The starting design was a 73-residue minibinder modelled against an archaeal thioredoxin, with a loop and the adjoining strand lying along the target's surface loops.

Target sequence: MSLELIDFSATWCGPCRMQKPIIEELKTKYAKVNFRIVDIDESPDMARTYNIHAVPTLVVLKDGKEVSRFVGVSSKEKLETEIGKYL

Starting binder: DILRDGDRLFIETEEGEIIEVLATFNKKYRRWIFAIVQDPSALIVLPYDPGKKDYVADVKKYIEKIYNIEIKQ

Modelled complex:
């Protein structure tokens, strides 16, 4: 069983730069969760697959299936609450 | 309407609220980027489609979808 959080991001995206340190901190705290940062310009097929229309967009996957998403900069506490539902 | 880099859009919701949107075109990545003044936490992105001229309709659809609201036509 797997839990993954994908941060869809872009290099030109100011709010994405605010999100990144939050993701890095969560990586250190939750070793069993796979945190990915995916650049929508480098991986356009992934952005299309998940219908990404805004950045940052955070998608939570449980066993490969999307269970939630957040559009816009999301706090550490908000993300911890969500991933905690599936741990 | 033809969208130009730097345009400001004033989009009215069915409840009468005005959403101010700043449109920029990123030439390096060939993307329209829309900043919503009232929500600086995210940027809306539209894929480049050569030959497409009416991005305003798409921006309205995505705002409706992202924020779960209705926009006046």
């Amino acid at each position: 069983m797997s839990l993954e959080l994908i941060d869809f991001s872009a290099t030109w995206c100011g709010p994405c730069r605010m999100q990144k340190p939050i993701i890095e901190e969560l990586k250190t705290k939750y070793a069993k969760v796979n945190f990915r940062i995916v650049d929508i310009d480098e991986s356009p097929d992934m952005a299309r697959t998940y219908n990404i229309h805004a950045v940052p967009t955070l998608v939570v996957l449980k066993d490969g299936k999307e269970v939630s998403r957040f559009v816009g900069v999301s706090s550490k506490e908000k993300l911890e609450t969500e991933i905690g539902k599936y741990l | 309407d033809i969208l130009r880099d730097g345009d400001r859009l004033f989009i009215e919701t069915e409840e009468g609220e005005i959403i101010e949107v700043l449109a920029t075109f990123n030439k390096k990545y060939r993307r329209w980027i829309f900043a919503i003044v009232q929500d600086p936490s995210a940027l809306i992105v539209l894929p480049y489609d050569p030959g497409k001229k009416d991005y305003v309709a798409d921006v309205k659809k995505y705002i409706e979808k992202i924020y779960n609201i209705e926009i006046k036509q």

All structures and outcomes described here were computed, and none was tested by experiment.

Binder residues S41, L43 and V45 formed main-chain hydrogen bonds with target V73, V55 and H53, respectively. Binder Y29, I33, L43 and V45 gathered around target W12, while binder R31 formed a salt bridge with target D41. From the binder's helix, Y62 rested against target H53 and I66 against target V71.

## Step 1: R31K

Once R31K was made, the predicted interaction with the target was greatly strengthened. In the binder's third strand, arginine had touched target I40, hydrogen-bonded to its backbone and paired with target D41. Lysine kept only the salt bridge, so the contacts did not explain the gain. This variant became the incumbent, the design on which subsequent mutations were made.

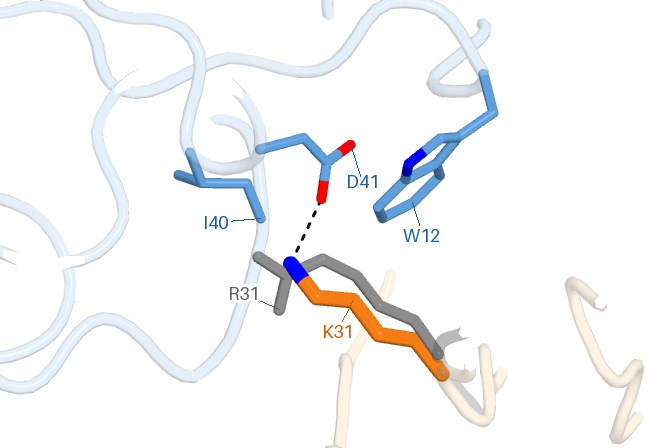
R31K near target W12, I40 and D41, with the old side chain gray, the new one orange and target residues blue. In every panel, a dashed line is a polar contact in that particular model; the description keeps to bonds found in a majority of the models.

## Step 2: V59L

V59L seemed to leave predicted affinity about where it was. Neither side chain at this helix position made steady contact with the target, and valine was retained.

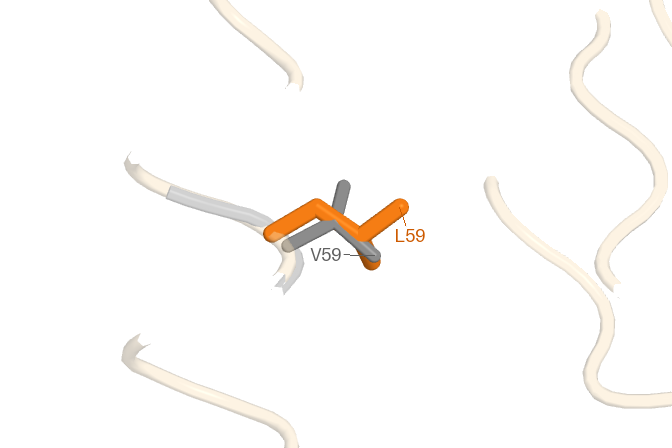
V59L, with no target residue close enough to draw.

## Step 3: A42L

When introduced into the incumbent, A42L improved predicted binding. In the binder's loop, alanine had only grazed target P15, V55, P56, V71 and G72, whereas leucine settled against V71 and G72. The larger nonpolar side chain probably filled space that a methyl group could not. A42L was carried forward.

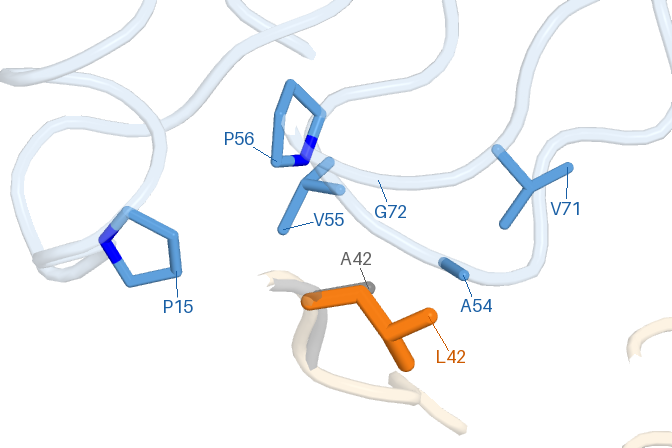
A42L among target P15, A54, V55, P56, V71 and G72.

## Step 4: V59L

With binder L42 now present, V59L made for an essentially unchanged binder in the predictions. The position still lacked a lasting target contact, and the incumbent stood.

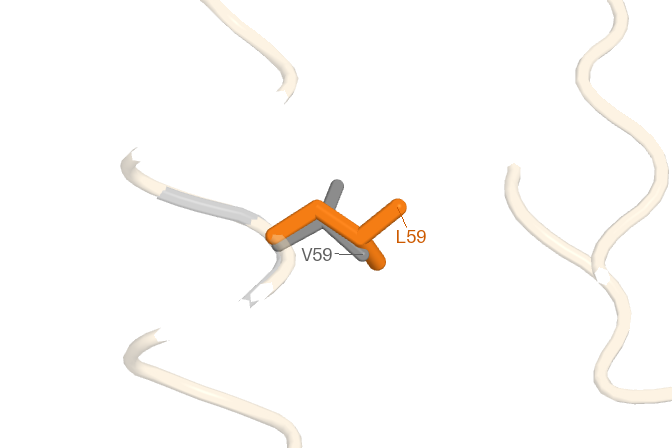
V59L, with no target residue in drawing range.

## Step 5: V45R

Once V45R was made, the modelled interaction was severely undermined. Valine, in the fourth strand, had lain against target W12 and H53. Arginine kept the W12 contact and the main-chain bond to H53, but exchanged H53 packing for target I40 and formed a salt bridge with target D41. Binder K31 lost its own bridge to D41, suggesting that the two positive charges competed for one carboxylate. Valine stayed.

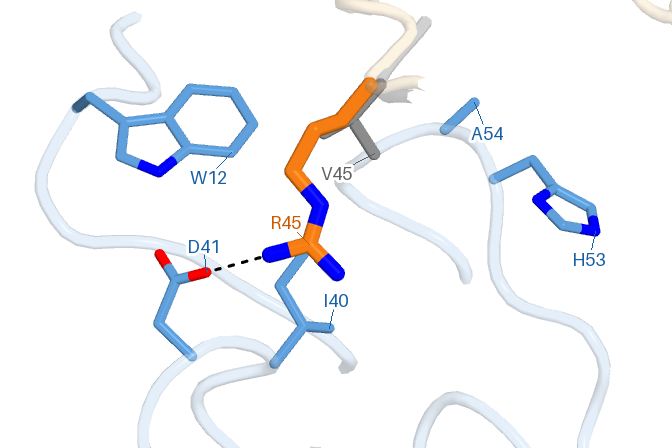
V45R beside target W12, I40, D41, H53 and A54.

## Step 6: V37K+L46I+K65E

V37K+L46I+K65E appeared to leave predicted affinity higher. The positions lay in a loop, the fourth strand and the helix, respectively, and none engaged the target steadily before or after. The contacts offered no explanation, and no single mutation could be credited. All three entered the incumbent.

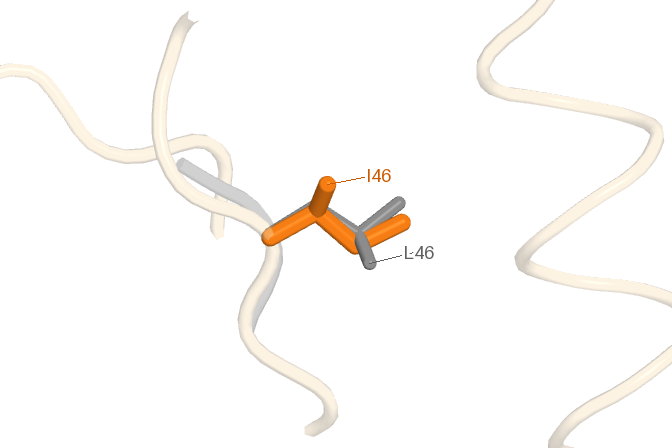
L46I, with no target residue near enough to show.

## Step 7: I18E

Introducing I18E had no appreciable effect on predicted binding. This second-strand position held no steady target contact with either side chain, and the mutation was not kept.

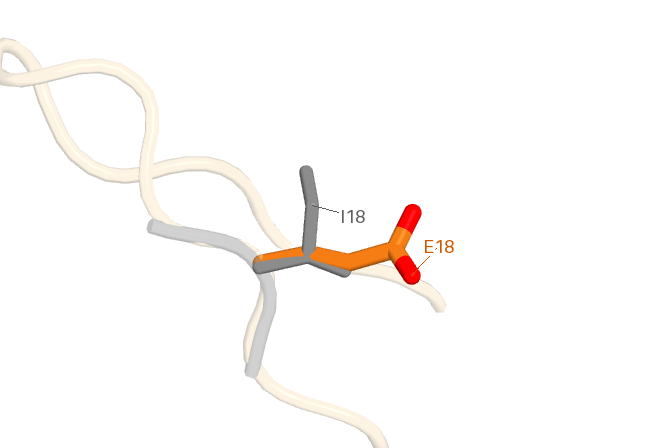
I18E, with no target residue close enough to draw.

## Step 8: K31H+I33L+I44A

K31H+I33L+I44A made for a worse predicted binder. Histidine touched target W12 and replaced the salt bridge to target D41 with a hydrogen bond. Binder position 33 still met W12, and position 44 still only brushed target H53 and A54. Elsewhere, binder Y29 gained a hydrogen bond to target T11 and binder S41 reached target G72, while binder V45 lost target I40. Losing the charge pair may have mattered, but the mutations were not separated. None was retained.

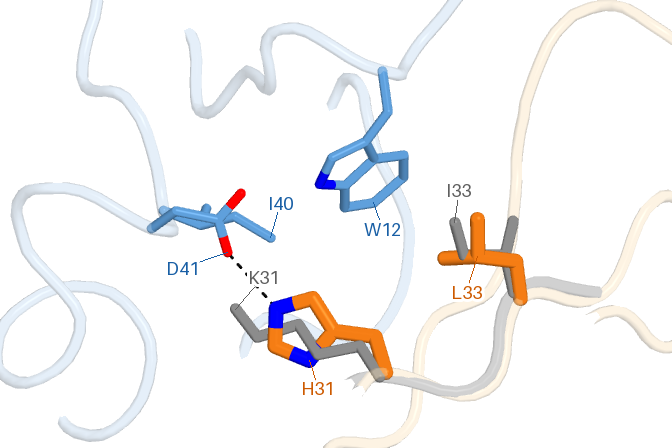
K31H and I33L near target W12, I40 and D41.

## Step 9: E15S+V59L+Y62N

Once E15S+V59L+Y62N was made, the predicted interaction remained much as in the incumbent. Binder positions 15 and 59 had no steady target contact. In the helix, asparagine still touched target H53 but lacked tyrosine's hydrogen bond, suggesting that this bond was dispensable. Binder S41 also gained contact with target G72. The incumbent stood.

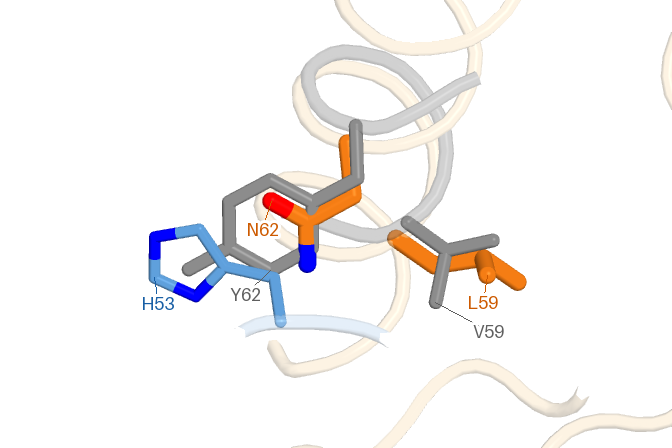
Y62N and V59L with target H53.

## Step 10: V45L

V45L seemed to leave computed affinity where it was. Leucine preserved the main-chain bond and valine's contacts in the incumbent with target W12, I40 and H53. It also reached target A54 and V55, while binder S41 met target G72. The broader nonpolar contact brought no evident benefit, so valine was kept.

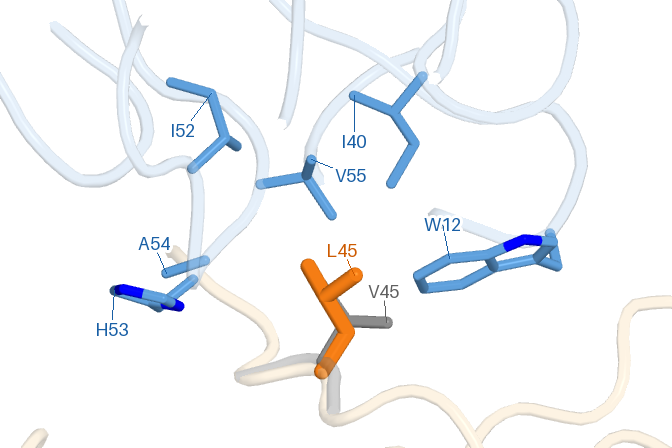
V45L among target W12, I40, I52, H53, A54 and V55.

## Step 11: E15S+Y48E+I63L

When introduced together, E15S+Y48E+I63L had little effect on predicted binding. The two loop positions and the helix position made no persistent target contact in either form. None of the mutations was adopted.

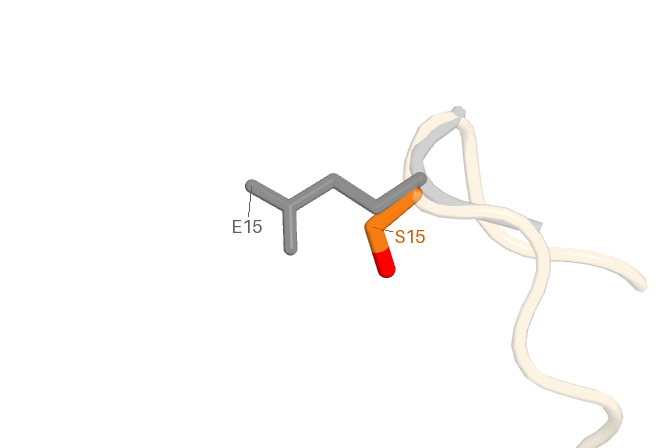
E15S, with no target residue in drawing range.

## Step 12: L42E

L42E made for a far worse binder in the predictions. Leucine had covered target V71 and G72, whereas glutamate found no steady partner. The binder shifted on the target, and its V45 packing and Y62 hydrogen bond with target H53 were both lost. A carboxylate, which is costly to remove from water, probably suited this nonpolar patch poorly. Leucine stayed.

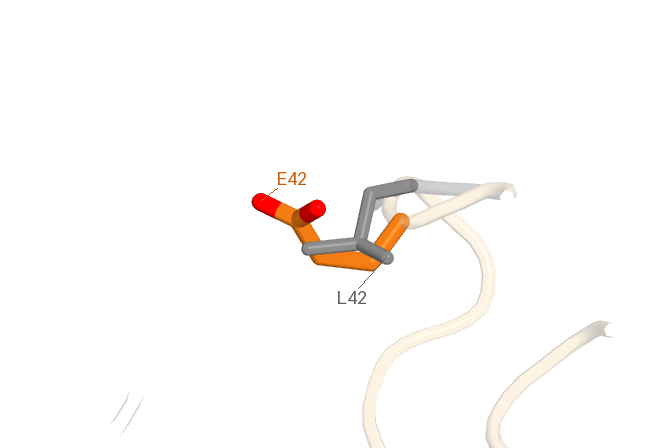
L42E, with the old binder laid onto the new pose and no target residue close enough to draw.

## Step 13: I33L+L42R+L43H

Once I33L+L42R+L43H was made, the predicted interaction was greatly weakened. Binder L33 still met target W12, and arginine retained target V71 and G72 while adding a hydrogen bond to the V71 backbone. Histidine kept target P15 and the main-chain bond to target V55, but gave up leucine's contacts with target W12 and C13. Binder V45 also lost its packing against target I40 and H53. Two polar replacements in a hydrophobic loop segment were a plausible cause, although neither was isolated. The set was discarded.

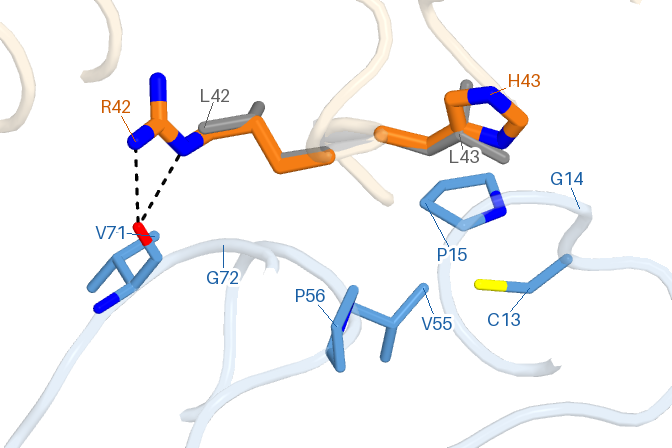
L43H and L42R near target C13, G14, P15, V55, P56, V71 and G72.

## Step 14: Y62L

Y62L appeared to leave predicted affinity about level. Leucine lay against target H53 without tyrosine's hydrogen bond, and binder V45 lost touch with target I40. As in step 9, simple contact with H53 seemed sufficient here. Tyrosine was retained.

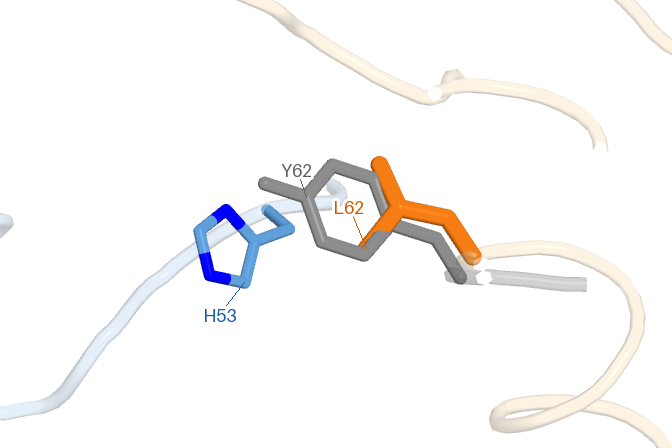
Y62L beside target H53.

## Step 15: I66V

Introducing I66V had essentially no effect on modelled binding. The shorter side chain still reached target V71 from the helix, suggesting that isoleucine's extra carbon contributed little. The incumbent was unchanged.

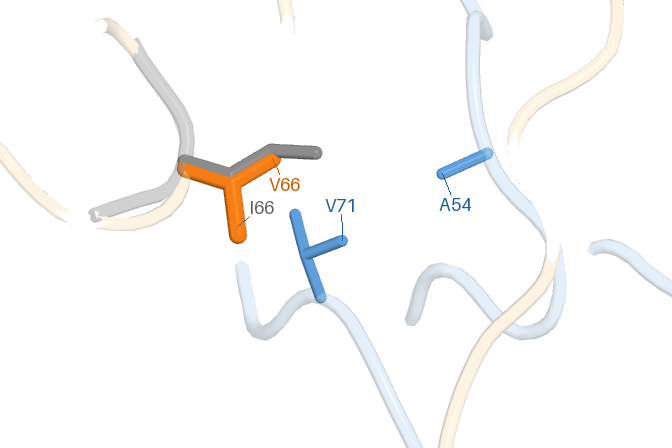
I66V near target A54 and V71.

## Step 16: E17K+K37V+K61E

E17K+K37V+K61E made for a binder of similar predicted strength. None of these positions steadily touched the target, although binder V45 lost its packing against target H53. The set reversed V37K, hinting that this lysine was not essential to the gain in step 6, at least alongside these charge swaps. It was not carried forward.

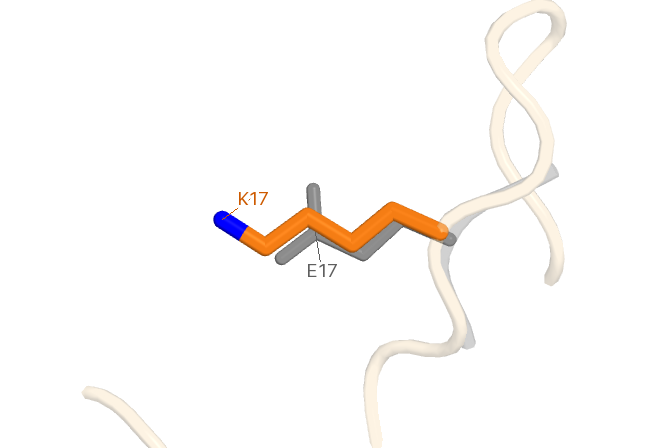
E17K, with no target residue near enough to show.

## Step 17: V45E

Once V45E was made, the predicted interaction was largely preserved. Glutamate kept target W12 and I40 and the main-chain bond to target H53, but no longer lay against H53. Binder Y29 gained a hydrogen bond to target T11, and binder K31 and S41 met target W12 and G72, respectively. Unlike arginine, glutamate left the K31 salt bridge intact, which may explain why this charge was tolerated. Valine remained.

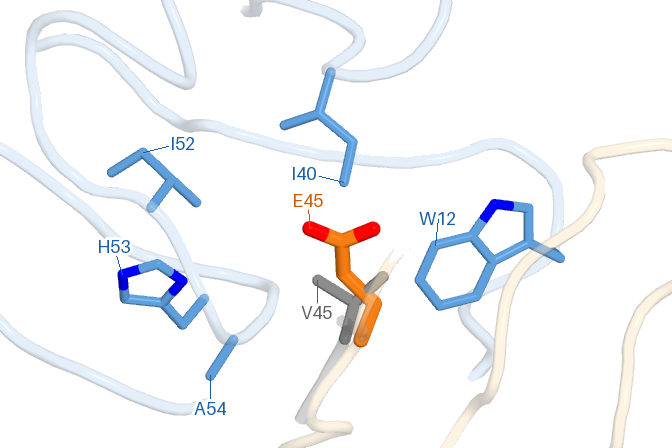
V45E among target W12, I40, I52, H53 and A54.

## Step 18: S41F

S41F seemed to leave expected affinity where it was. Phenylalanine maintained the loop's contact and main-chain bond with target V73 and additionally reached target M18. The position probably contributed chiefly through its backbone. Serine was kept.

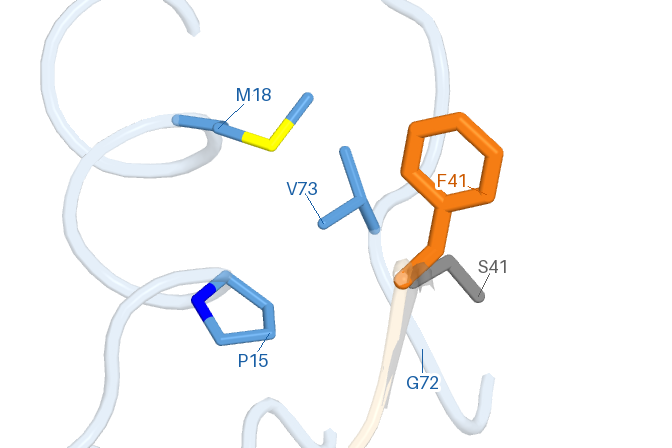
S41F near target P15, M18, G72 and V73.

## Step 19: P40V+L42Q+I66W

When introduced into the incumbent, P40V+L42Q+I66W impaired predicted binding. Binder position 40 still only skimmed target P15, and tryptophan maintained contact with target V71. Glutamine touched V71 but lost target G72, which binder S41 now met, and binder Y62 lost its hydrogen bond to target H53. A penalty for polarity at position 42 would fit steps 12 and 13, but the other mutations may have contributed. The set was not adopted.

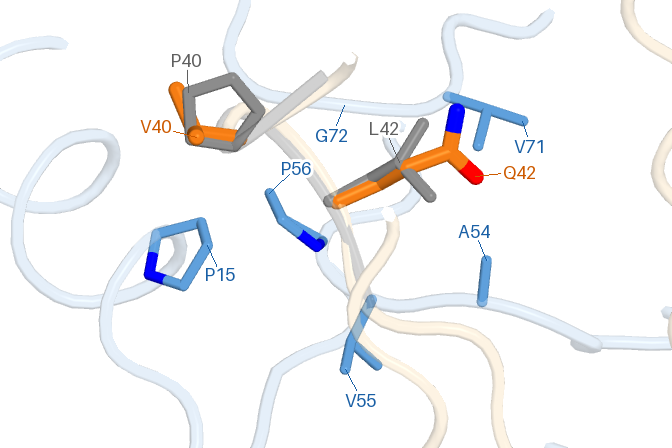
L42Q and P40V among target P15, A54, V55, P56, V71 and G72.

## The resulting design

The best design overall carried R31K+V37K+A42L+L46I+K65E. It was predicted to bind far better than the start, and its interface was modelled with confidence.

Final binder: DILRDGDRLFIETEEGEIIEVLATFNKKYRKWIFAIKQDPSLLIVIPYDPGKKDYVADVKKYIEEIYNIEIKQ

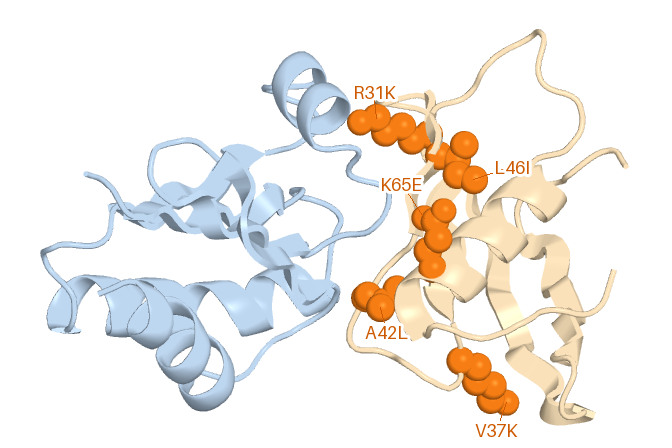
The final complex, with the target pale blue, the binder pale orange and side chains that differ from the start as orange spheres.

Against this target, the predictions favored a binder whose backbone at positions 41, 43 and 45 paired with target V73, V55 and H53. Leucine was the best residue tried at binder position 42, covering target V71 and G72. Binder L43 met target W12, C13 and P15, with binder Y29, I33 and V45 completing a largely nonpolar surround for W12. Opposite target D41, lysine was strongly preferred to arginine at binder position 31.

Other binder positions were more permissive: 41 accepted serine or phenylalanine, 45 valine, leucine or glutamate, 62 tyrosine or leucine, and 66 isoleucine or valine. Extra contacts alone did not reliably help. The predictions argued against glutamate at 42 and against arginine at 45, where it appeared to compete for target D41. Less certainly, because the evidence came from combined mutations, they also disfavored other polar residues at 42 and 43 and the loss of the salt bridge at 31.